# Designing a minibinder against a Streptomyces STAS domain

A lone cysteine, the only one in the target sequence, sits on a strand at the binding site, among leucines and methionines and with several arginines nearby. The target is a STAS domain-containing protein from Streptomyces, possibly just one domain of it, and the binder was a 93-residue minibinder. All structures and binding outcomes described here came from computation, and none was measured.

Target sequence: MTPSSPDPLTIIVTTPRSDTVEVRLDGEMDDETSYEVVDTVRQLLRVHRGVSRLELHCGPAMTGDSTGLAALLIIRRLAEADDVRLILTGRHPLTGEGGPG

Starting binder: GPEYLPNALRRFDVEIDGVKVRIAAAPHEGPNRFAIYINLNPDDPDDGPFLHSKEGYSKEKALELAEEIKRNPSLDTLLRIIKPPFKFGPPPQ

In the starting model, binder F88 lay against that cysteine, C58, and target M29, M62, T63, G64 and L72. Binder F86 paired its backbone with target G64, while binder V19, L40, L51, L75, L78 and L79 covered the target's helical stretch from S66 to R77. The binder loop carrying N41 and D44 met the target strand at R85 and L86. Each round mutated the template, meaning the best design up to that point.

Round 1. P49L was predicted to weaken binding. This binder loop proline had no steady contact with the target, and the leucine variant could not be placed on the target with confidence. The contacts did not explain the result, and the starting design remained the template.

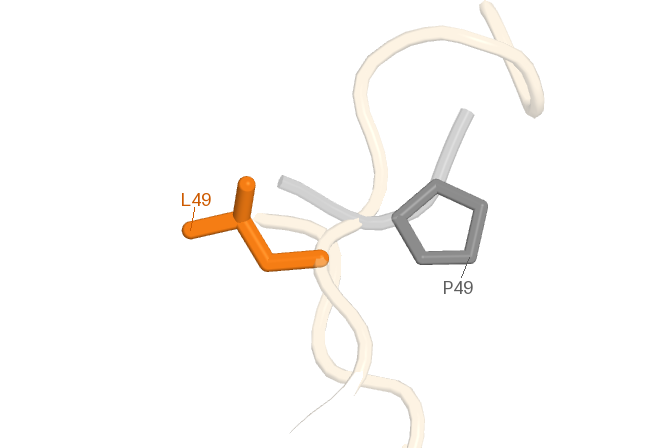
P49L laid onto the earlier pose, with the old side chain gray and the new one orange; target residues, blue in close-ups, are too distant to appear here. Dashes in these pictures mark polar contacts in a single prediction; the discussion ignores those that don't recur across predictions.

Round 2. With L40A/D47L/F88M, predicted affinity decreased sharply. Binder L40 had rested on target L72 and L88, binder D47 had grazed target L88, and binder F88 had filled the hydrophobic patch around target C58. No reliable complex emerged. Reducing two hydrophobic side chains at once may have cost too much packing, but the mutations could not be judged separately, and all were dropped.

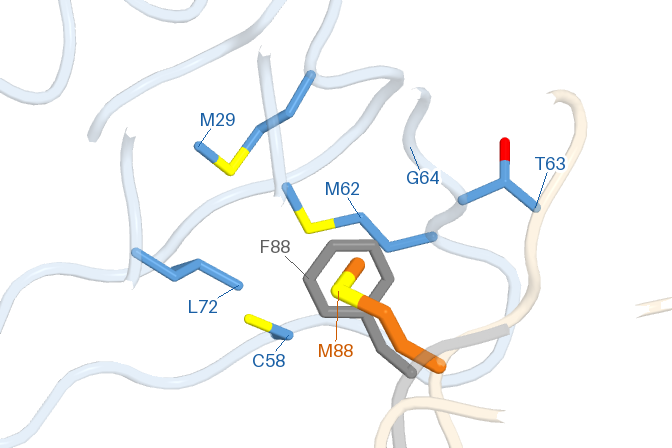
F88M laid onto the earlier pose, beside target M29, C58, M62, T63, G64 and L72.

Round 3. D46E/D47S/P90A ranked higher and became the template. Binder D46 had only brushed target R91, whereas E46, one carbon longer, formed salt bridges with target R53 and R85 and lay against I87. Binder S47 turned a marginal contact into a hydrogen bond with the backbone of target L88. Binder A90 gave up the proline's packing on target R91 and only skimmed H92 and P93. The new polar contacts were a plausible source of the gain, although this round isolated none of them.

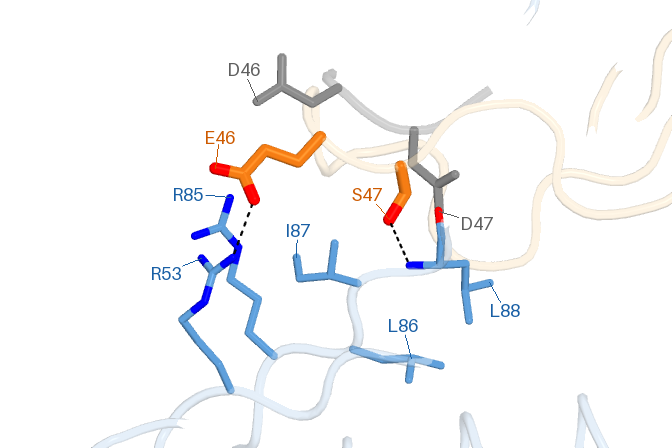
D46E and D47S with target R53, R85, L86, I87 and L88.

Round 4. Computed binding went down with Y4I/D44N/F88M. Binder position 4 had no steady contact before or after. Neutral N44 lost the aspartate's salt bridge to target R85, and binder M88 kept a backbone hydrogen bond to target M62 but no longer reached C58 or G64. Binder F50 also lost packing, while its neighbours G48, P49 and L51 gained contacts. Either the missing charge or the altered packing could have mattered, and the template was unchanged.

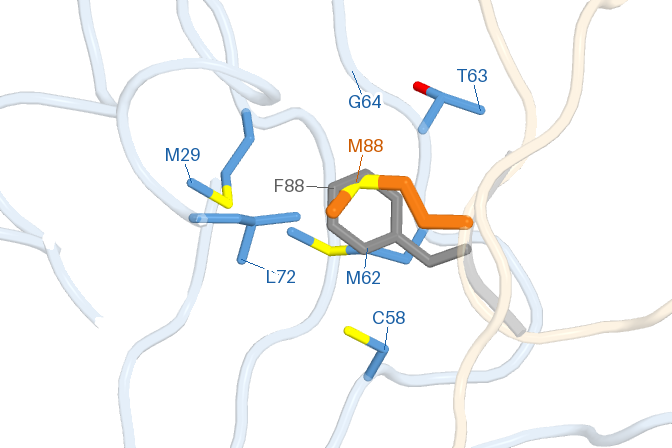
F88M among target M29, C58, M62, T63, G64 and L72.

Round 5. F86H was predicted to bind far worse and was discarded. Binder F86, on a strand, had lain against target D65 and L69 while its backbone bonded to target G64. With histidine, the binder's placement became uncertain. A smaller, more polar ring probably made a poorer partner for the target leucine.

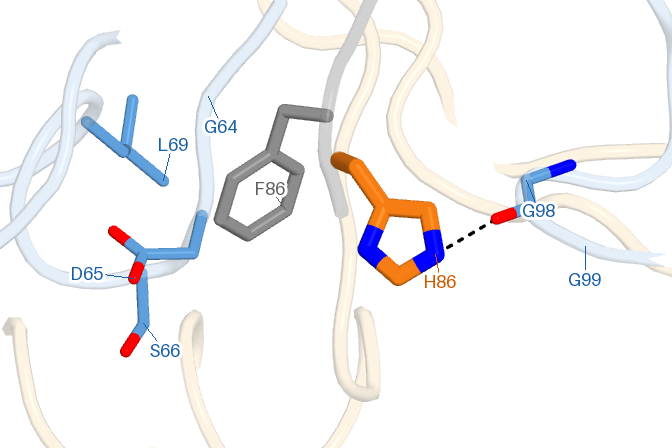
F86H with nearby target residues, including G64, D65, S66 and L69.

Round 6. L40G ranked far lower. The binder's loop leucine had touched target L72, L73 and L88 and made a backbone hydrogen bond to R76, and the glycine variant gave no trustworthy pose. Glycine both removes a side chain and loosens the backbone, so either effect could have unsettled this loop. The template kept L40.

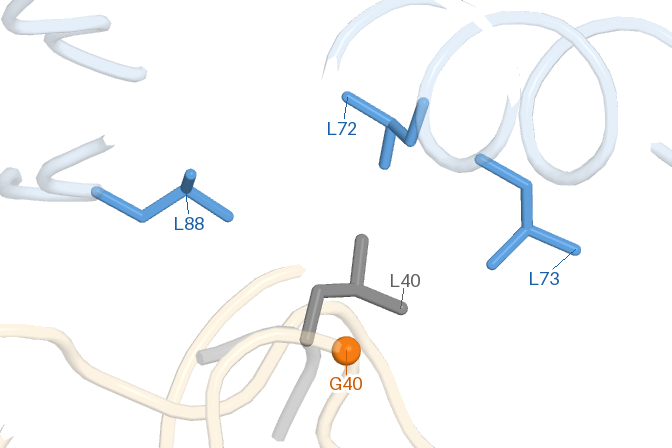
L40G beside target L72, L73 and L88.

Round 7. Predicted affinity increased with G48N, which was carried forward. The binder's loop glycine had scarcely reached target L88. The asparagine formed a backbone-to-backbone hydrogen bond with that residue and rested on target T89. Binder N41 and S47 also gained packing on target L88, and binder L40 on target L69. Glycine can in principle make the same backbone bond, so asparagine may have helped by favoring a loop shape that fitted the target strand.

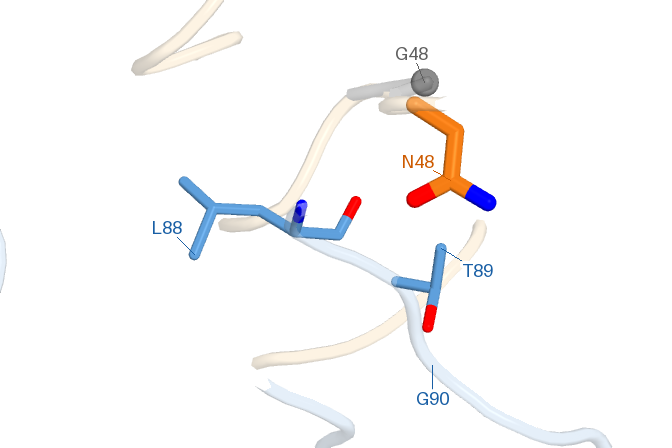
G48N alongside target L88, T89 and G90.

Round 8. P85K was predicted to bind worse. The binder's loop proline had made only glancing contact with target G64, and the lysine formed a salt bridge with target E28. However, binder P84 came off target D65, binder F88 lost target M29, and binder L51 moved from target L69 to L72. Proline's rigidity may have been worth more than the added charge pair, and P85 stayed.

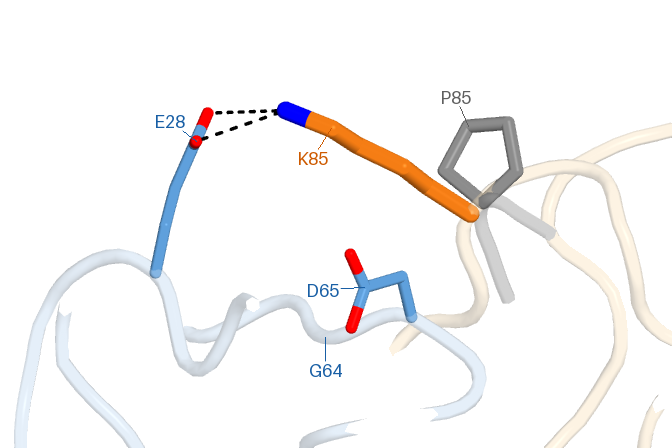
P85K with target E28, G64 and D65.

Round 9. For L51I/L78R/F86W, computed binding went down steeply. All three original binder residues had met target L69, though L78 did so only faintly, and the variant had no dependable placement. A new charge and a bulkier ring near one target leucine could each have been disruptive, as could isoleucine's different branching. None was kept.

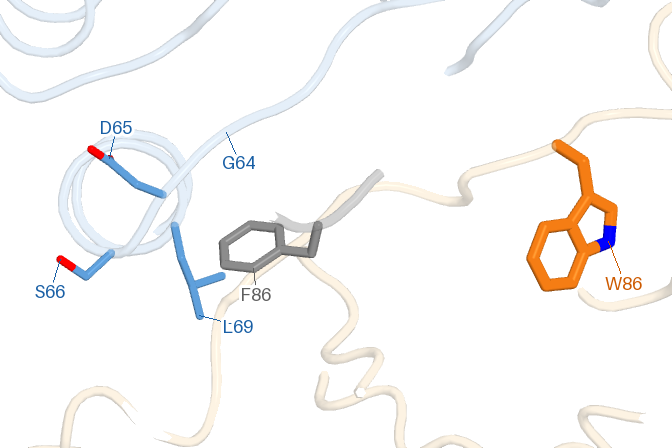
F86W laid onto the earlier pose, near target G64, D65, S66 and L69.

Round 10. I82M was predicted to strengthen binding and entered the template. Neither residue at this binder helix position made steady contact with the target. Elsewhere, binder A90 gained a backbone-to-backbone hydrogen bond with target R91 and binder P92 settled on target H92, while binder L51 left target L69. The benefit was presumably indirect, since no contact of the methionine accounted for it.

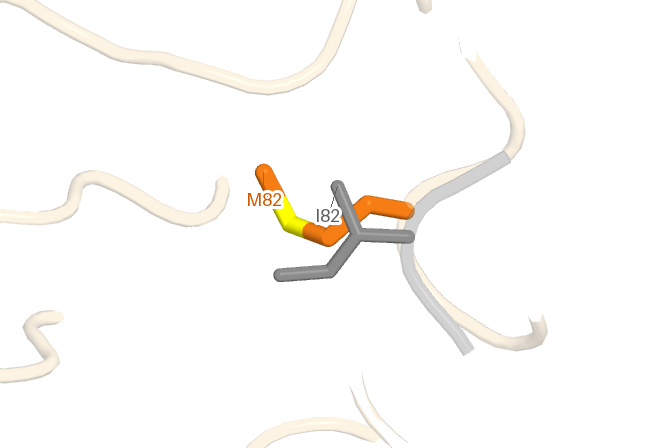
I82M, with no target residue near enough to be drawn.

Round 11. D44Y greatly decreased predicted affinity and was rejected. The binder tyrosine still lay against target R85 but could not replace the aspartate's salt bridge. The binder shifted, its L40 losing target L69 and its N41 and S47 losing their packing on target L88, although S47 picked up target I87. The negative charge probably helped hold the loop in register.

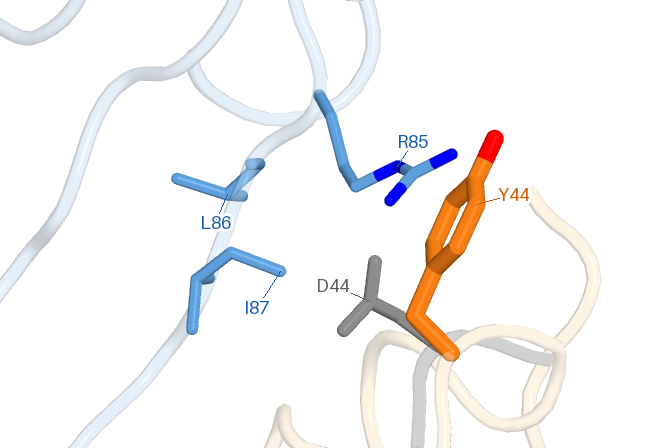
D44Y next to target R85, L86 and I87.

Round 12. L78R/P91L/Q93D ranked much lower, leaving the template as it was. On the binder helix, L78 had packed against target L69, which the arginine hardly reached. In the binder's tail, L91 lost the proline's light touch on target H92, and position 93 remained unengaged. The pose moved, and binder K20 lost its backbone hydrogen bond to target R76. Placing a charge against a hydrophobic surface was a likely cost, but it was not tested alone.

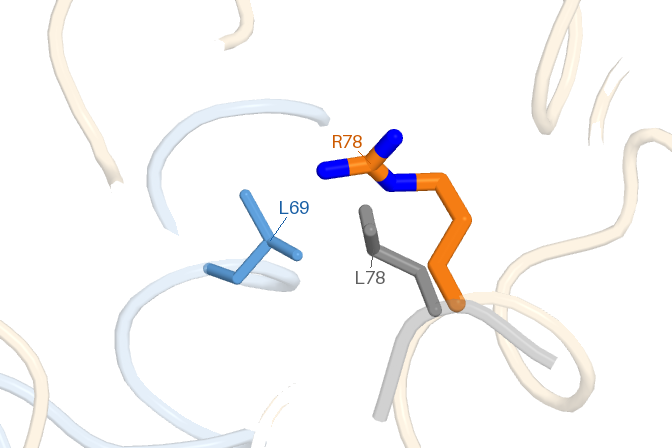
L78R beside target L69.

Round 13. F88M, this time alone, was predicted to weaken binding greatly. The binder methionine retained target C58, M62 and L72, including the backbone bond to M62, but lost M29, T63 and G64. Binder F86 gained packing on target G64, while binder K20, L40 and N41 lost contacts. A flexible, unbranched chain may have seated this strand less well than the ring, and the mutation was set aside.

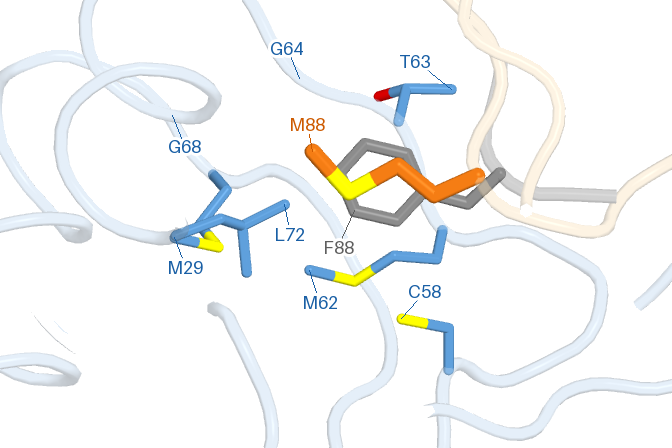
F88M surrounded by target M29, C58, M62, T63, G64, G68 and L72.

Round 14. With V19W, the design was predicted to bind much worse. The valine, on a binder strand, had fitted against target L73, R76 and R77. Tryptophan kept L73 and R76 but exchanged R77 for target E80, and binder N48 and F50 lost contacts around target T89 and G90. The large ring may have wedged the binder away from that strand, and V19 was retained.

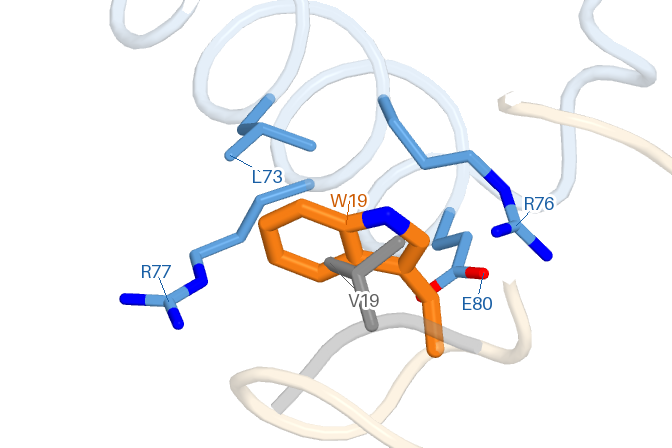
V19W against target L73, R76, R77 and E80.

Round 15. K20L sent computed binding far down and was not adopted. Binder K20 had hydrogen-bonded to target R76 through its backbone, whereas the leucine made no lasting contact. Binder L40, N41 and N48 also lost packing, although binder L51 regained target L69. Because the lost bond belonged to the backbone, the side chain probably mattered through the positioning of its strand.

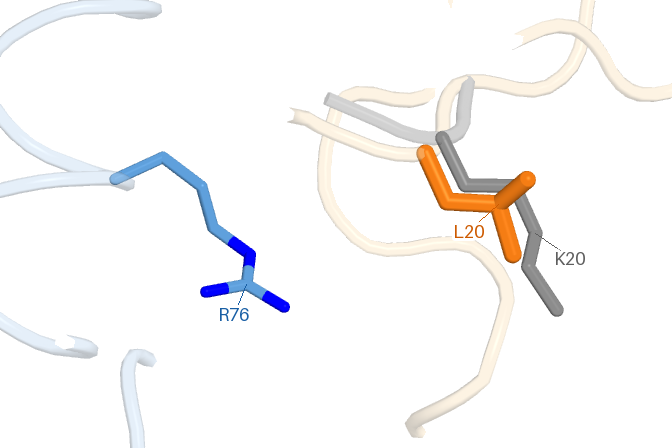
K20L near target R76.

Round 16. K20A/F86T/G89Y ranked far lower than the template, which stayed in place. Binder K20 had bonded to target R76, binder F86 had engaged target G64, D65 and L69, and binder G89 had lightly touched target P60, R91 and P93. The variant could not be positioned reliably. Earlier single mutations made binder positions 20 and 86 plausible causes, though the tyrosine's bulk could also have contributed.

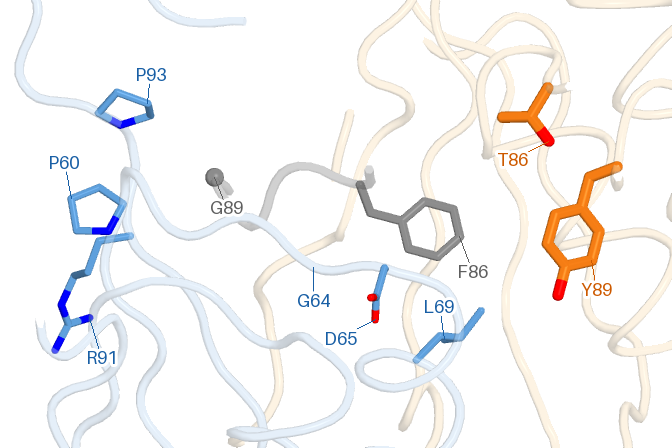
F86T and G89Y laid onto the earlier pose, with target P60, G64, D65, L69, R91 and P93.

Round 17. Predicted affinity decreased with E46D. The shorter binder side chain kept the salt bridge to target R85 and the packing on I87, but no longer bridged to R53. Binder F50, F88 and A90 also lost contacts. This reversal isolated one mutation from round 3 and suggested that reach mattered even when charge was unchanged. The glutamate stayed.

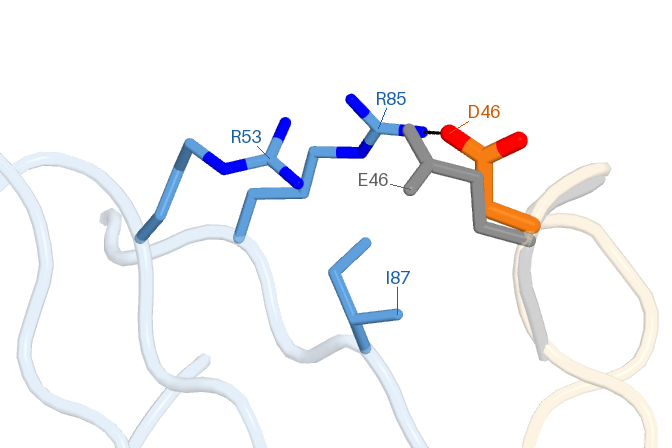
E46D with target R53, R85 and I87.

Round 18. F50Y/A90F/P91R was predicted to bind far worse and was dropped. Binder F50 had lain against target C58, L72, L88, T89 and G90, but the tyrosine held none of them. In a shifted pose, binder F90 occupied part of that surface, at target C58, T89 and G90, and lost the alanine's backbone bond to target R91. Binder position 91 still only grazed target H92. The two rings may have competed for one patch, or the added hydroxyl may have resisted burial.

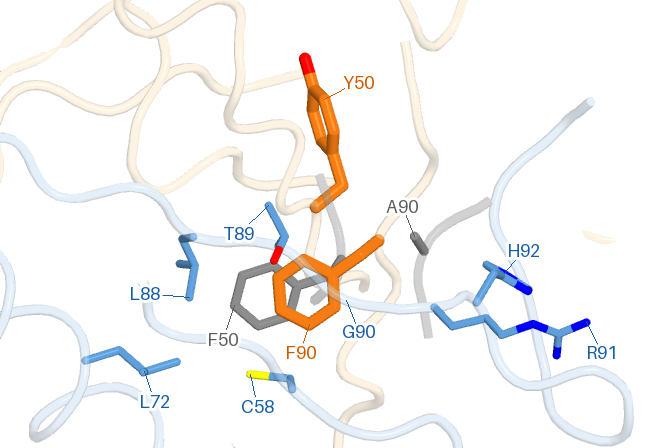
A90F and F50Y with target C58, L72, L88, T89, G90, R91 and H92.

Round 19. Computed binding went up with I16V/P49L/F88L, which became the template. Binder V16, like the isoleucine, only brushed target L73. Unlike the proline, binder L49 packed against target C58, L88 and T89 and paired its backbone with target L88, plausibly helped by the amide hydrogen that proline lacks. The binder's own L88 kept target M62 and T63, including the backbone bond, but gave up M29, C58, G64 and L72. Binder F50 also left target C58, and binder L40 left target L69 and L72. P49L alone had ranked lower in round 1, so any benefit probably depended on the remodelled loop or on room left by the smaller residue at binder position 88. No single mutation could be credited.

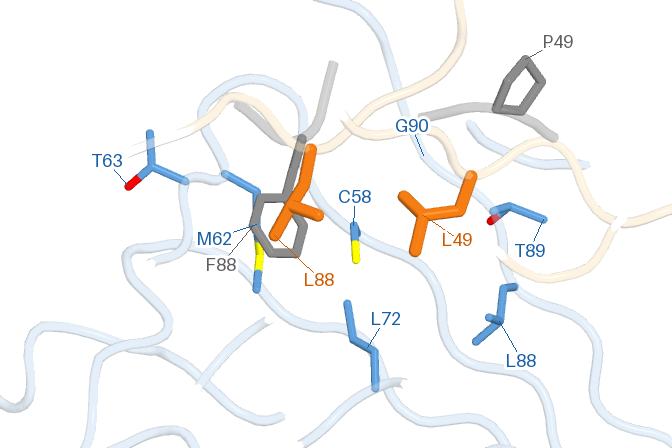
F88L and P49L with target C58, M62, T63, L72, L88, T89 and G90.

The design from round 19 was the best overall. It carried I16V/D46E/D47S/G48N/P49L/I82M/F88L/P90A, ranked far higher than the start, and had a confidently predicted interface.

Final binder: GPEYLPNALRRFDVEVDGVKVRIAAAPHEGPNRFAIYINLNPDDPESNLFLHSKEGYSKEKALELAEEIKRNPSLDTLLRIMKPPFKLGAPPQ

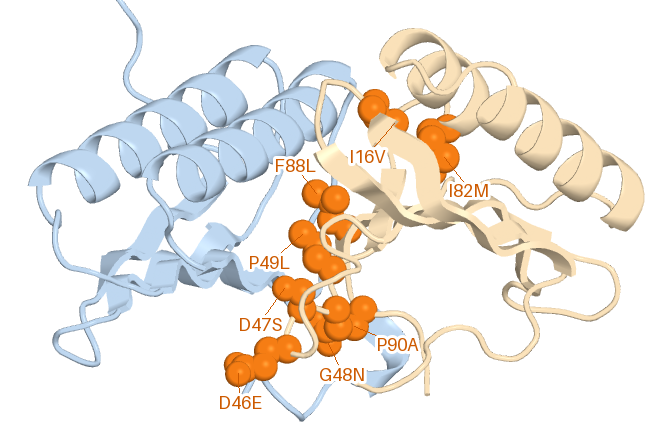
The whole final complex, with the target pale blue, the binder pale orange and the side chains that differ from the start as orange spheres.

The predictions favored a binder loop running along the target strand from R85 to G90. At one end it needed acidic side chains, with binder D44 facing target R85 and the longer E46 reaching target R53 as well. Binder S47, N48 and L49 then hydrogen-bonded to the backbone of target L88. Replacing the aspartate with tyrosine or shortening the glutamate lowered predicted affinity.

Around target C58 and M62, the predictions favored hydrophobic side chains, either phenylalanine at binder position 88 or leucines at both 49 and 88. Every variant with methionine at 88 ranked lower. Binder positions 86 and 88 also paired their backbones with target G64 and M62. Every design that replaced binder F86 fared far worse, and proline was preferred to lysine just before it.

Along the target helix, the favored binder offered moderately sized hydrophobic residues at V19, L75 and L79, with the backbones of D17, K20 and L40 bonding to target R77 or R76. Here the predictions argued against a bulky ring at binder position 19, replacement of K20, glycine at position 40 and, less certainly, an arginine facing target L69.